Shaping a minibinder for a DnaJ domain-containing protein

A phenylalanine presents its ring from a helix near the start of the target, a DnaJ domain-containing protein from Prevotellaceae. Around it lies a patch of hydrophobic side chains, edged with acidic ones. The binder is an 80-residue minibinder that lays two helices across this site. All the structures and outcomes here are computed predictions, and none comes from an experiment.

Target sequence: MPYEERLQLLSFLADIAKSDGHVCEAEITALKEVAVCMGLSEREVESMLHLQGDSLEAAYQVLEVEPTATNEEIRAAYRKLALKHHPDRVASLGEDIRKAAEKKFQQINNAKERIYQARGIK

Starting binder sequence: SVKKKEKKRKAELLKKIAKRDKKNIKLIEKVIKELREEIKKDDSKDNKRKEKVIKFFERFLRRAERHLKDYEKEIREYLN

Here is the predicted structure of the unmutated complex.
């Protein structure tokens, strides 16, 4: 199963879990187990469930870097994730896959902007 | 008609969501089938993890199917 389909599936599971208005710790744990079984990270579950607010700590988690990372490491992480999740890479795979990629891409961009503002980059 | 136009737009959105959910439900059913085949072929300790994941997917499918039924009911109400 392609990586993009695995992300779409995880995003769908997260959407259904959120549809009841709140996601309990047991569901978060189960979603993380499913993600790891599919070769995805636990951080992707946290991002999809919107467990990070507008906090700087949540932004570091989205980019998958430590808060102590250098500015160069943050730029590299952003570029890597932005290319990996760019909606154009999956545009031919269907509307649902493209929309899931757009959501992830927007989260990555928002995290980068939050960190850049906090560190005074740009 | 602002009310009628808003109802039509909501019904179209619900149809798109229902179509997406049907595709994803089929994909989950395929993953469950593949996991069950793997358990039959191999009697490893990983099978306990695979069984746990299958049970989670099955509970999740029931929730997704309930939501799909609710979407279809709302669509019918808007068409009437």
């Amino acid at each position: 199963m392609p990586y993009e389909e695995r992300l779409q599936l995880l995003s769908f599971l997260a959407d259904i879990a959120k549809s009841d208005g709140h996601v309990c710790e047991a569901e978060i744990t189960a979603l993380k187990e499913v993600a790891v079984c599919m070769g995805l990270s636990e951080r992707e579950v946290e991002s999809m469930l919107h467990l990070q607010g507008d906090s700087l700590e949540a932004a570091y988690q989205v980019l998958e870097v430590e808060p102590t990372a250098t500015n160069e490491e943050i730029r590299a992480a952003y570029r890597k994730l932005a290319l990996k999740h760019h909606p154009d890479r999956v545009a031919s795979l269907g509307e649902d896959i493209r929309k899931a990629a757009e959501k992830k891409f927007q989260q990555i961009n928002n995290a980068k902007e939050r960190i850049y503002q906090a560190r005074g980059i740009k | 008609s602002v009310k009628k136009k808003e109802k039509k737009r909501k019904a179209e959105l619900l149809k798109k969501i229902a179509k997406r959910d049907k595709k994803n439900i089929k994909l989950i059913e395929k993953v469950i089938k593949e996991l069950r085949e793997e358990i039959k072929k191999d009697d490893s300790k990983d099978n306990k993890r695979k069984e746990k994941v299958i049970k989670f997917f099955e509970r999740f499918l029931r929730r997704a199917e309930r939501h799909l039924k609710d979407y279809e009911k709302e669509i019918r109400e808007y068409l009437n």

That phenylalanine is the target's F12. The patch continues through L9, L13, I16, A17, A30, L31 and V34, and the acidic rim includes D15, D20, E27 and E33. The binder's first helix covers the end around M1, L9 and F12, while its second runs from C37 toward I16 and D20. Each trial makes one mutation in the current lead, the best design so far, and is judged against it. The starting design holds that role first.

Trial 1 changes K to R at position 52, in the binder's second helix, where the lysine forms a salt bridge with the target's E33. Predicted binding is about the same, and the mutation is not kept. Arginine makes the same bridge, so either positive side chain appears to serve.

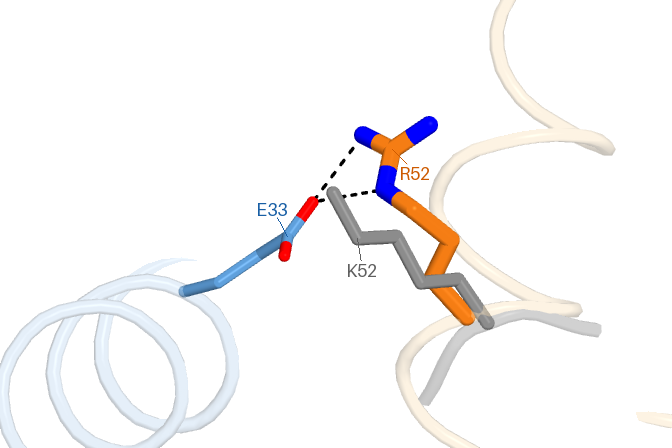
K to R at position 52 beside E33, with the old side chain in gray, the new one in orange and the target's residues in blue. Throughout, dashed lines are the polar contacts of just the one model drawn; the text follows the consensus of the predictions, so the two can differ.

Trial 2 puts R to E at position 20, in the first helix, reversing the charge of a residue paired with the target's D15. The variant scores level with the current lead, which stays. The glutamate only grazes the target's D96, and the binder's K52 also loses its bridge to E33. These exposed ion pairs probably contribute little, since water competes for their charges.

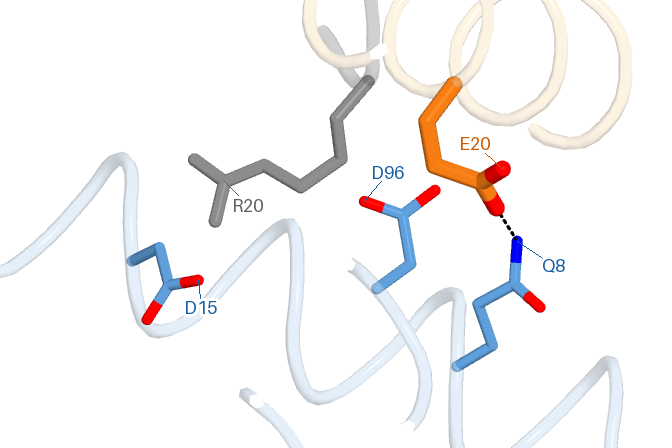
R to E at position 20, with the target's Q8, D15 and D96.

Trial 3 is F to V at position 57, a second-helix residue whose ring rests against the target's L13 and V34. No real change in predicted binding follows, so the lead stands. Valine reaches V34 but not L13, and the bridge from the binder's K52 is again absent. An aromatic ring seems dispensable here.

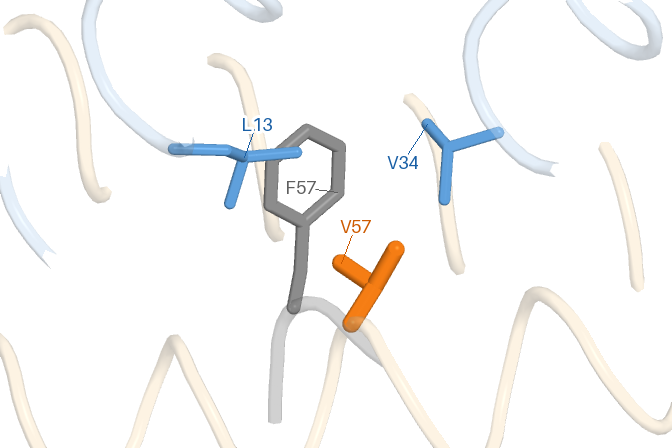
F to V at position 57, with the target's L13 and V34.

Trial 4 returns to the lysine paired with the target's E33, with K to H at position 52. The result is a tie, and lysine remains. Histidine, usually uncharged, offers E33 a hydrogen bond instead, while the binder's L27 slips off the target's M1. A full charge does not appear necessary at this spot.

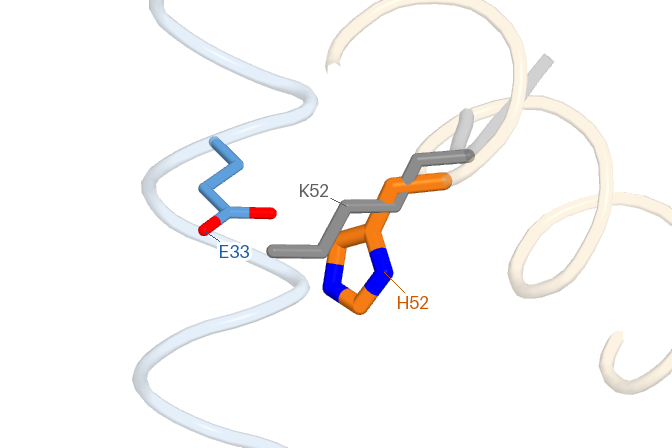
K to H at position 52, with the target's E33.

Trial 5 makes F to I at position 60, where the second helix covers the target's L13, I16 and A17. The variant is an equally good predicted binder and is set aside. Isoleucine meets the same residues, suggesting that hydrophobic coverage matters more than aromaticity. Elsewhere gains and losses are mixed: the binder's I28 reaches L13, for instance, while its V53 leaves C37.

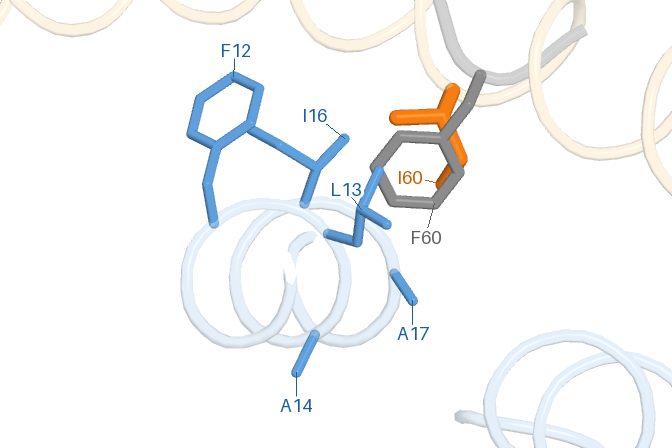
F to I at position 60, with the target's F12, L13, A14, I16 and A17.

Trial 6 tries F to L at position 57, replacing the ring that touches the target's L13 and V34. This design scores above the current lead and takes its place. Leucine keeps both partners, and the binder's I28 now also meets L13. A plausible reading is that leucine is slim enough to let its neighbors settle, yet long enough to span a gap that valine could not.

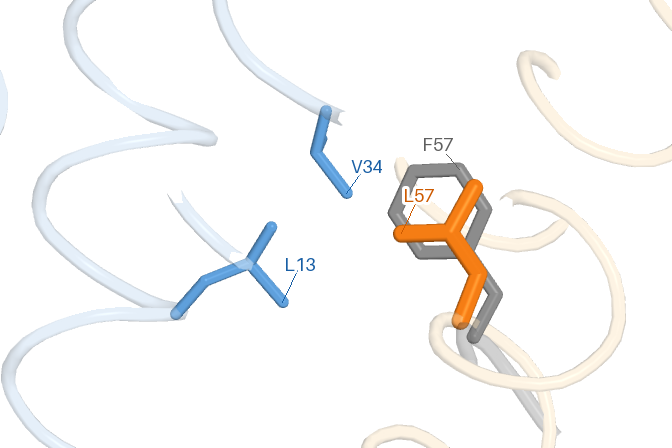
F to L at position 57, with the target's L13 and V34.

Trial 7 introduces A to F at position 64, where a small methyl group on the second helix sits against the target's F12 and I16. The variant is a poorer predicted binder and is dropped. The ring touches the same residues, but the binder's D21 and I28 lose F12, and I28 loses L13 too. New contacts from the binder's L27 and K30 to E5 do not make up for this. The added bulk probably displaces the first helix from the hydrophobic patch.

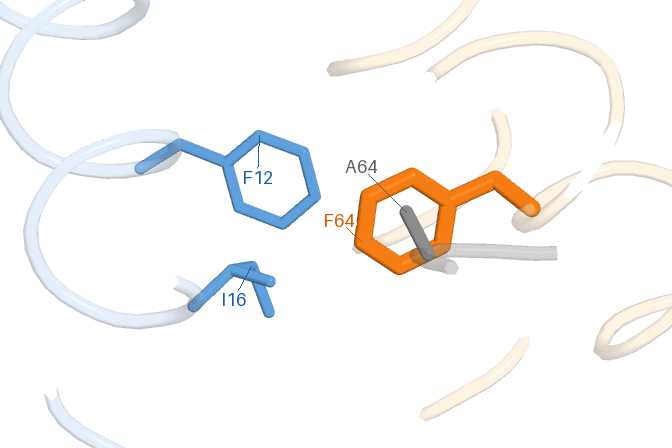
A to F at position 64, with the target's F12 and I16.

Trial 8 takes R to F at position 63. This second-helix arginine lies along the target's I16, hydrogen bonds to its backbone and forms salt bridges with D20 and E27. The new design scores below the current lead, so arginine stays. Phenylalanine retains only the nonpolar contact with I16, which the binder's A64 loses. Arginine likely suits this boundary because its stem can cover hydrophobic surface while its charged tip serves the acidic rim.

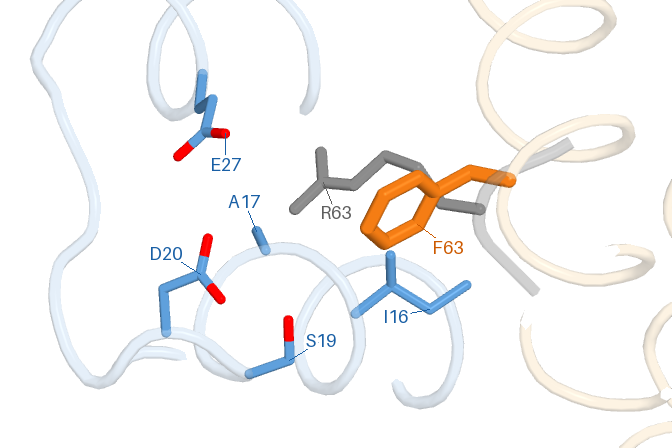
R to F at position 63, with the target's I16, A17, S19, D20 and E27.

Trial 9 brings H to Q at position 67, farther along the second helix, where histidine only brushes the target's I16 and S19. The prediction hardly moves, and the lead is unchanged. Glutamine gains a hydrogen bond to S19, but at an exposed edge such a bond may merely replace one with water.

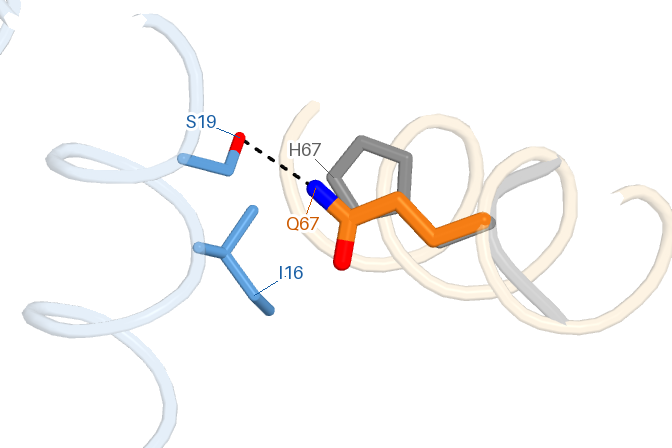
H to Q at position 67, with the target's I16 and S19 and the old binder overlaid on the new pose.

Trial 10 swaps I to L at position 28, a first-helix residue touching the target's L9, F12 and L13. The two designs score alike, and isoleucine is retained. Leucine holds L9 and L13 but leaves F12, which the binder's I25 picks up. With the binder's F60 losing A17 and its K52 lying closer against E33, the packing looks redistributed with no net gain.

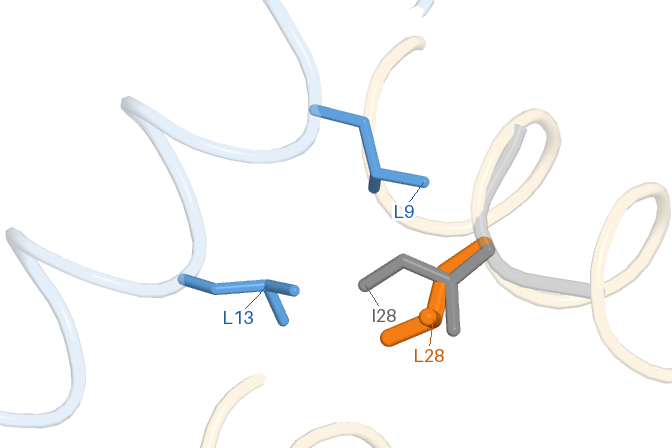
I to L at position 28, with the target's L9 and L13 and the old binder overlaid on the new pose.

Trial 11 is D to N at position 21, where the first helix sets an aspartate against the target's F12. Predicted binding is essentially unchanged, as is the lead. Asparagine touches the same ring, and the binder's A64 loses I16. Removing the charge while keeping a similar polar shape seems to achieve little.

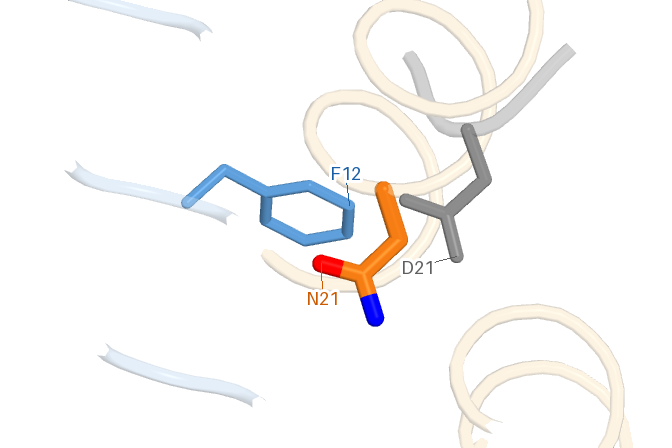
D to N at position 21, with the target's F12.

Trial 12 changes F to T at position 56, on the second helix, where the ring lies over the target's A30, L31 and V34. The variant is a better predicted binder and becomes the current lead. Threonine itself touches only V34, but the binder's F60 now reaches E27, its H67 hydrogen bonds to D20, and its K52 leans against E33. Meanwhile the binder's R63 gives up its backbone hydrogen bond and A64 leaves I16. The smaller side chain may let the helix seat more favorably, even though it covers less surface itself.

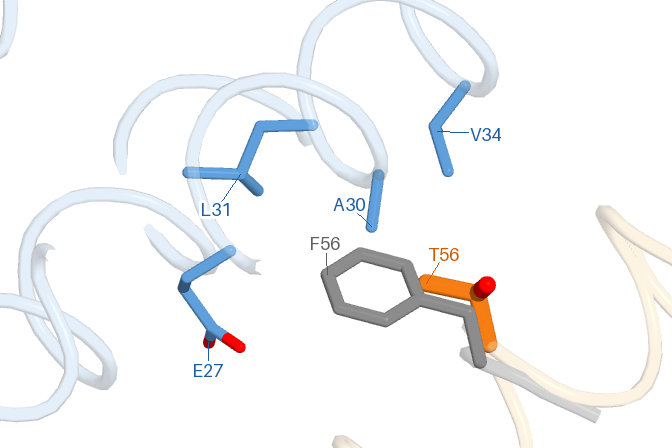
F to T at position 56, with the target's E27, A30, L31 and V34.

Trial 13 makes K to R at position 16, a first-helix site with no lasting contact with the target. It scores on a par with the current lead and is not adopted. Arginine finds no steady partner either, so this conservative exchange has little to act on.

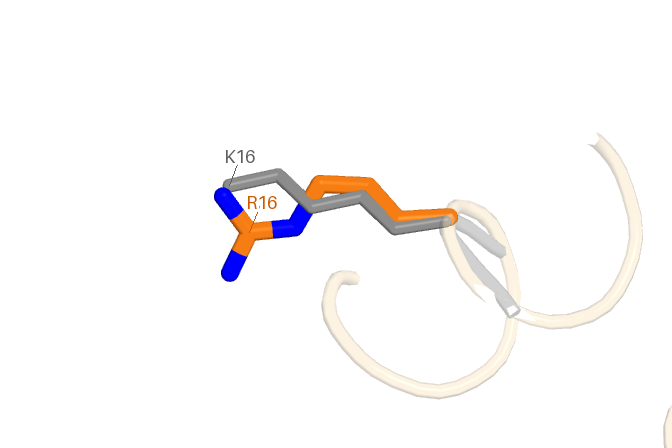
K to R at position 16, with the old binder overlaid on the new pose and no target residue near enough to draw.

Trial 14 puts N to W at position 24, where the first-helix asparagine hydrogen bonds to the target's Q8 and touches F12. The design falls below the current lead and is discarded. Tryptophan spreads over Q8, L9 and F12, and the binder's R63 regains its backbone bond to I16, but the hydrogen bond to Q8 is gone. That loss, the ring's bulk, or both may be responsible.

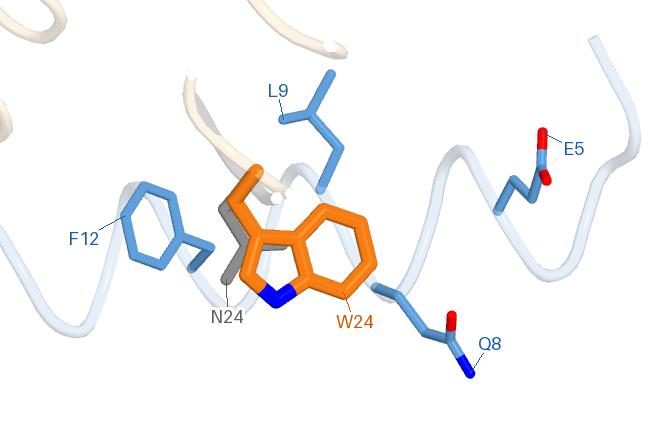
N to W at position 24, with the target's E5, Q8, L9 and F12 and the old binder overlaid on the new pose.

Trial 15 tries R to W at position 66, a second-helix arginine that in the current lead forms a salt bridge with the target's D20. The outcome is a draw, leaving the lead in place. Tryptophan makes no steady contact. The bridge is perhaps expendable because the binder's R63 and H67 also attend to D20.

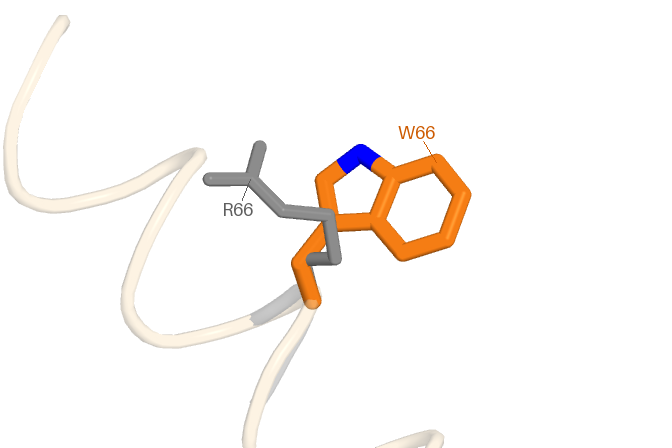
R to W at position 66, with the old binder overlaid on the new pose and no target residue near enough to draw.

Trial 16 is H to N at position 67, whose histidine now hydrogen bonds to the target's D20. The variant is neither a better nor a poorer predicted binder, and histidine stays. Asparagine has no steady partner, while the binder's R63 recovers its bond to the I16 backbone. Together with the glutamine result, this suggests that position 67 tolerates various polar residues.

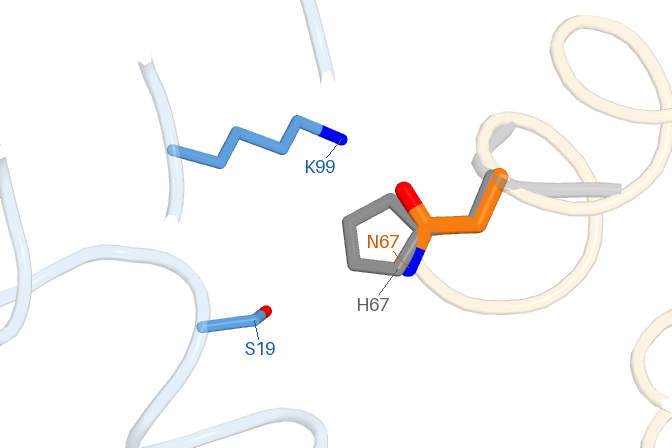
H to N at position 67, with the target's S19 and K99 and the old binder overlaid on the new pose.

Trial 17 makes D to T at position 21, again altering the aspartate beside the target's F12. This variant scores above the current lead and replaces it. Threonine keeps the F12 contact. The binder's R20 now lies against F12 and restores a bridge to D15 that had lapsed, and its N24 reaches L9, although I28 leaves F12. Since asparagine made no difference in an earlier lead, charge removal alone is an unlikely explanation. Threonine's methyl group and branched shape may suit the ring better.

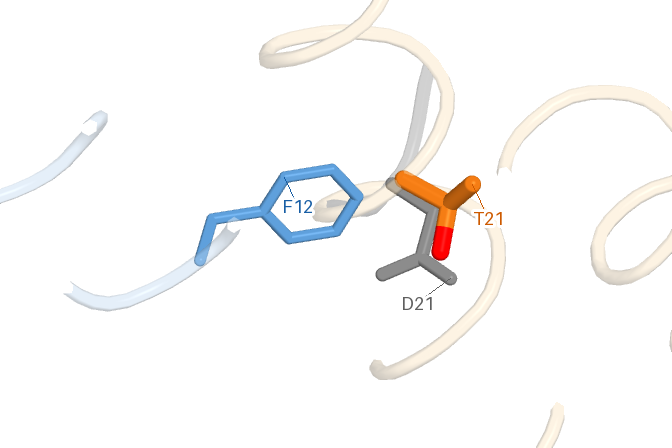
D to T at position 21, with the target's F12.

Trial 18 introduces L to F at position 27, where the first helix meets the target's M1, E5 and L9. The result is a poorer predicted binder, so leucine is kept. Phenylalanine has the same partners, and the binder's I28 regains F12, but its R20 and T21 both lose that ring and the bridge to D15 breaks. The larger residue probably tilts the helix, loosening contacts a couple of turns away.

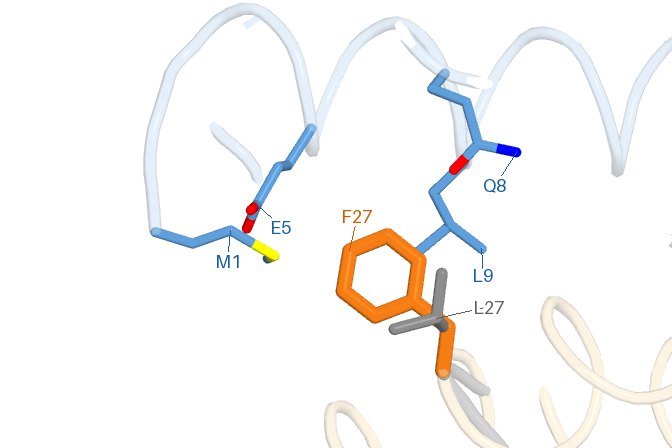
L to F at position 27, with the target's M1, E5, Q8 and L9 and the old binder overlaid on the new pose.

Trial 19 repeats K to R at position 16 in the newer lead, where the lysine still has no steady target contact. It scores about the same, and the lead holds. Arginine again finds no lasting partner, and a bridge from the binder's R66 to the target's D20 appears without evident benefit.

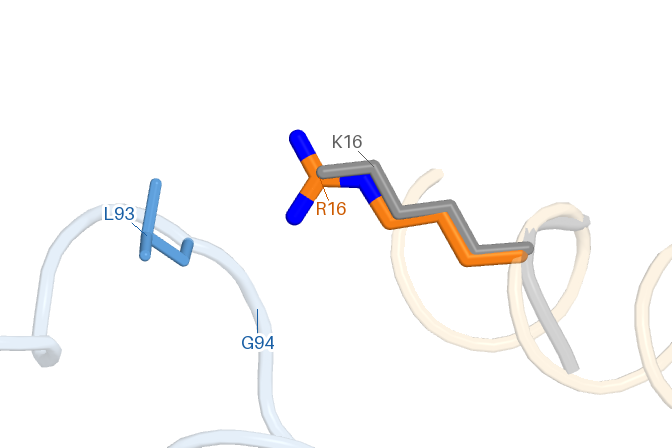
K to R at position 16, with the target's L93 and G94 and the old binder overlaid on the new pose.

The best design overall is the one from trial 17. It carries F to L at position 57, F to T at position 56 and D to T at position 21. It is a far better predicted binder than the starting design, and its interface is modelled with confidence.

Final binder sequence: SVKKKEKKRKAELLKKIAKRTKKNIKLIEKVIKELREEIKKDDSKDNKRKEKVIKTLERFLRRAERHLKDYEKEIREYLN

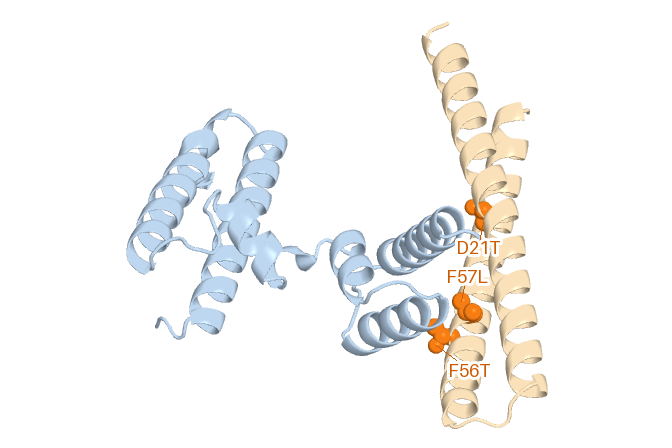
The final complex, with the target in pale blue, the binder in pale orange and the side chains that differ from the start as orange spheres.

The predictions favor covering this target's hydrophobic patch with well-fitted, mostly modest side chains. On the binder's first helix, they favor threonine at 21 against the target's F12, asparagine at 24 for its hydrogen bond to Q8, leucine at 27 by M1 and L9, and isoleucine or leucine at 28 by L13. On the second, they favor threonine at 56 and leucine at 57 over the target's V34, a substantial hydrophobic residue at 60 across L13, I16 and A17, and a small alanine at 64 beside F12.

At the acidic rim, the predictions favor keeping arginine at binder position 63, between the target's I16, D20 and E27. Binder positions 16, 20, 52, 66 and 67 accept the substitutions tried with little effect. The main thing to avoid is adding aromatic bulk simply because the surface is hydrophobic: rings introduced at 24, 27, 63 and 64 all lower predicted binding, while replacing those at 56 and 57 with threonine and leucine raises it.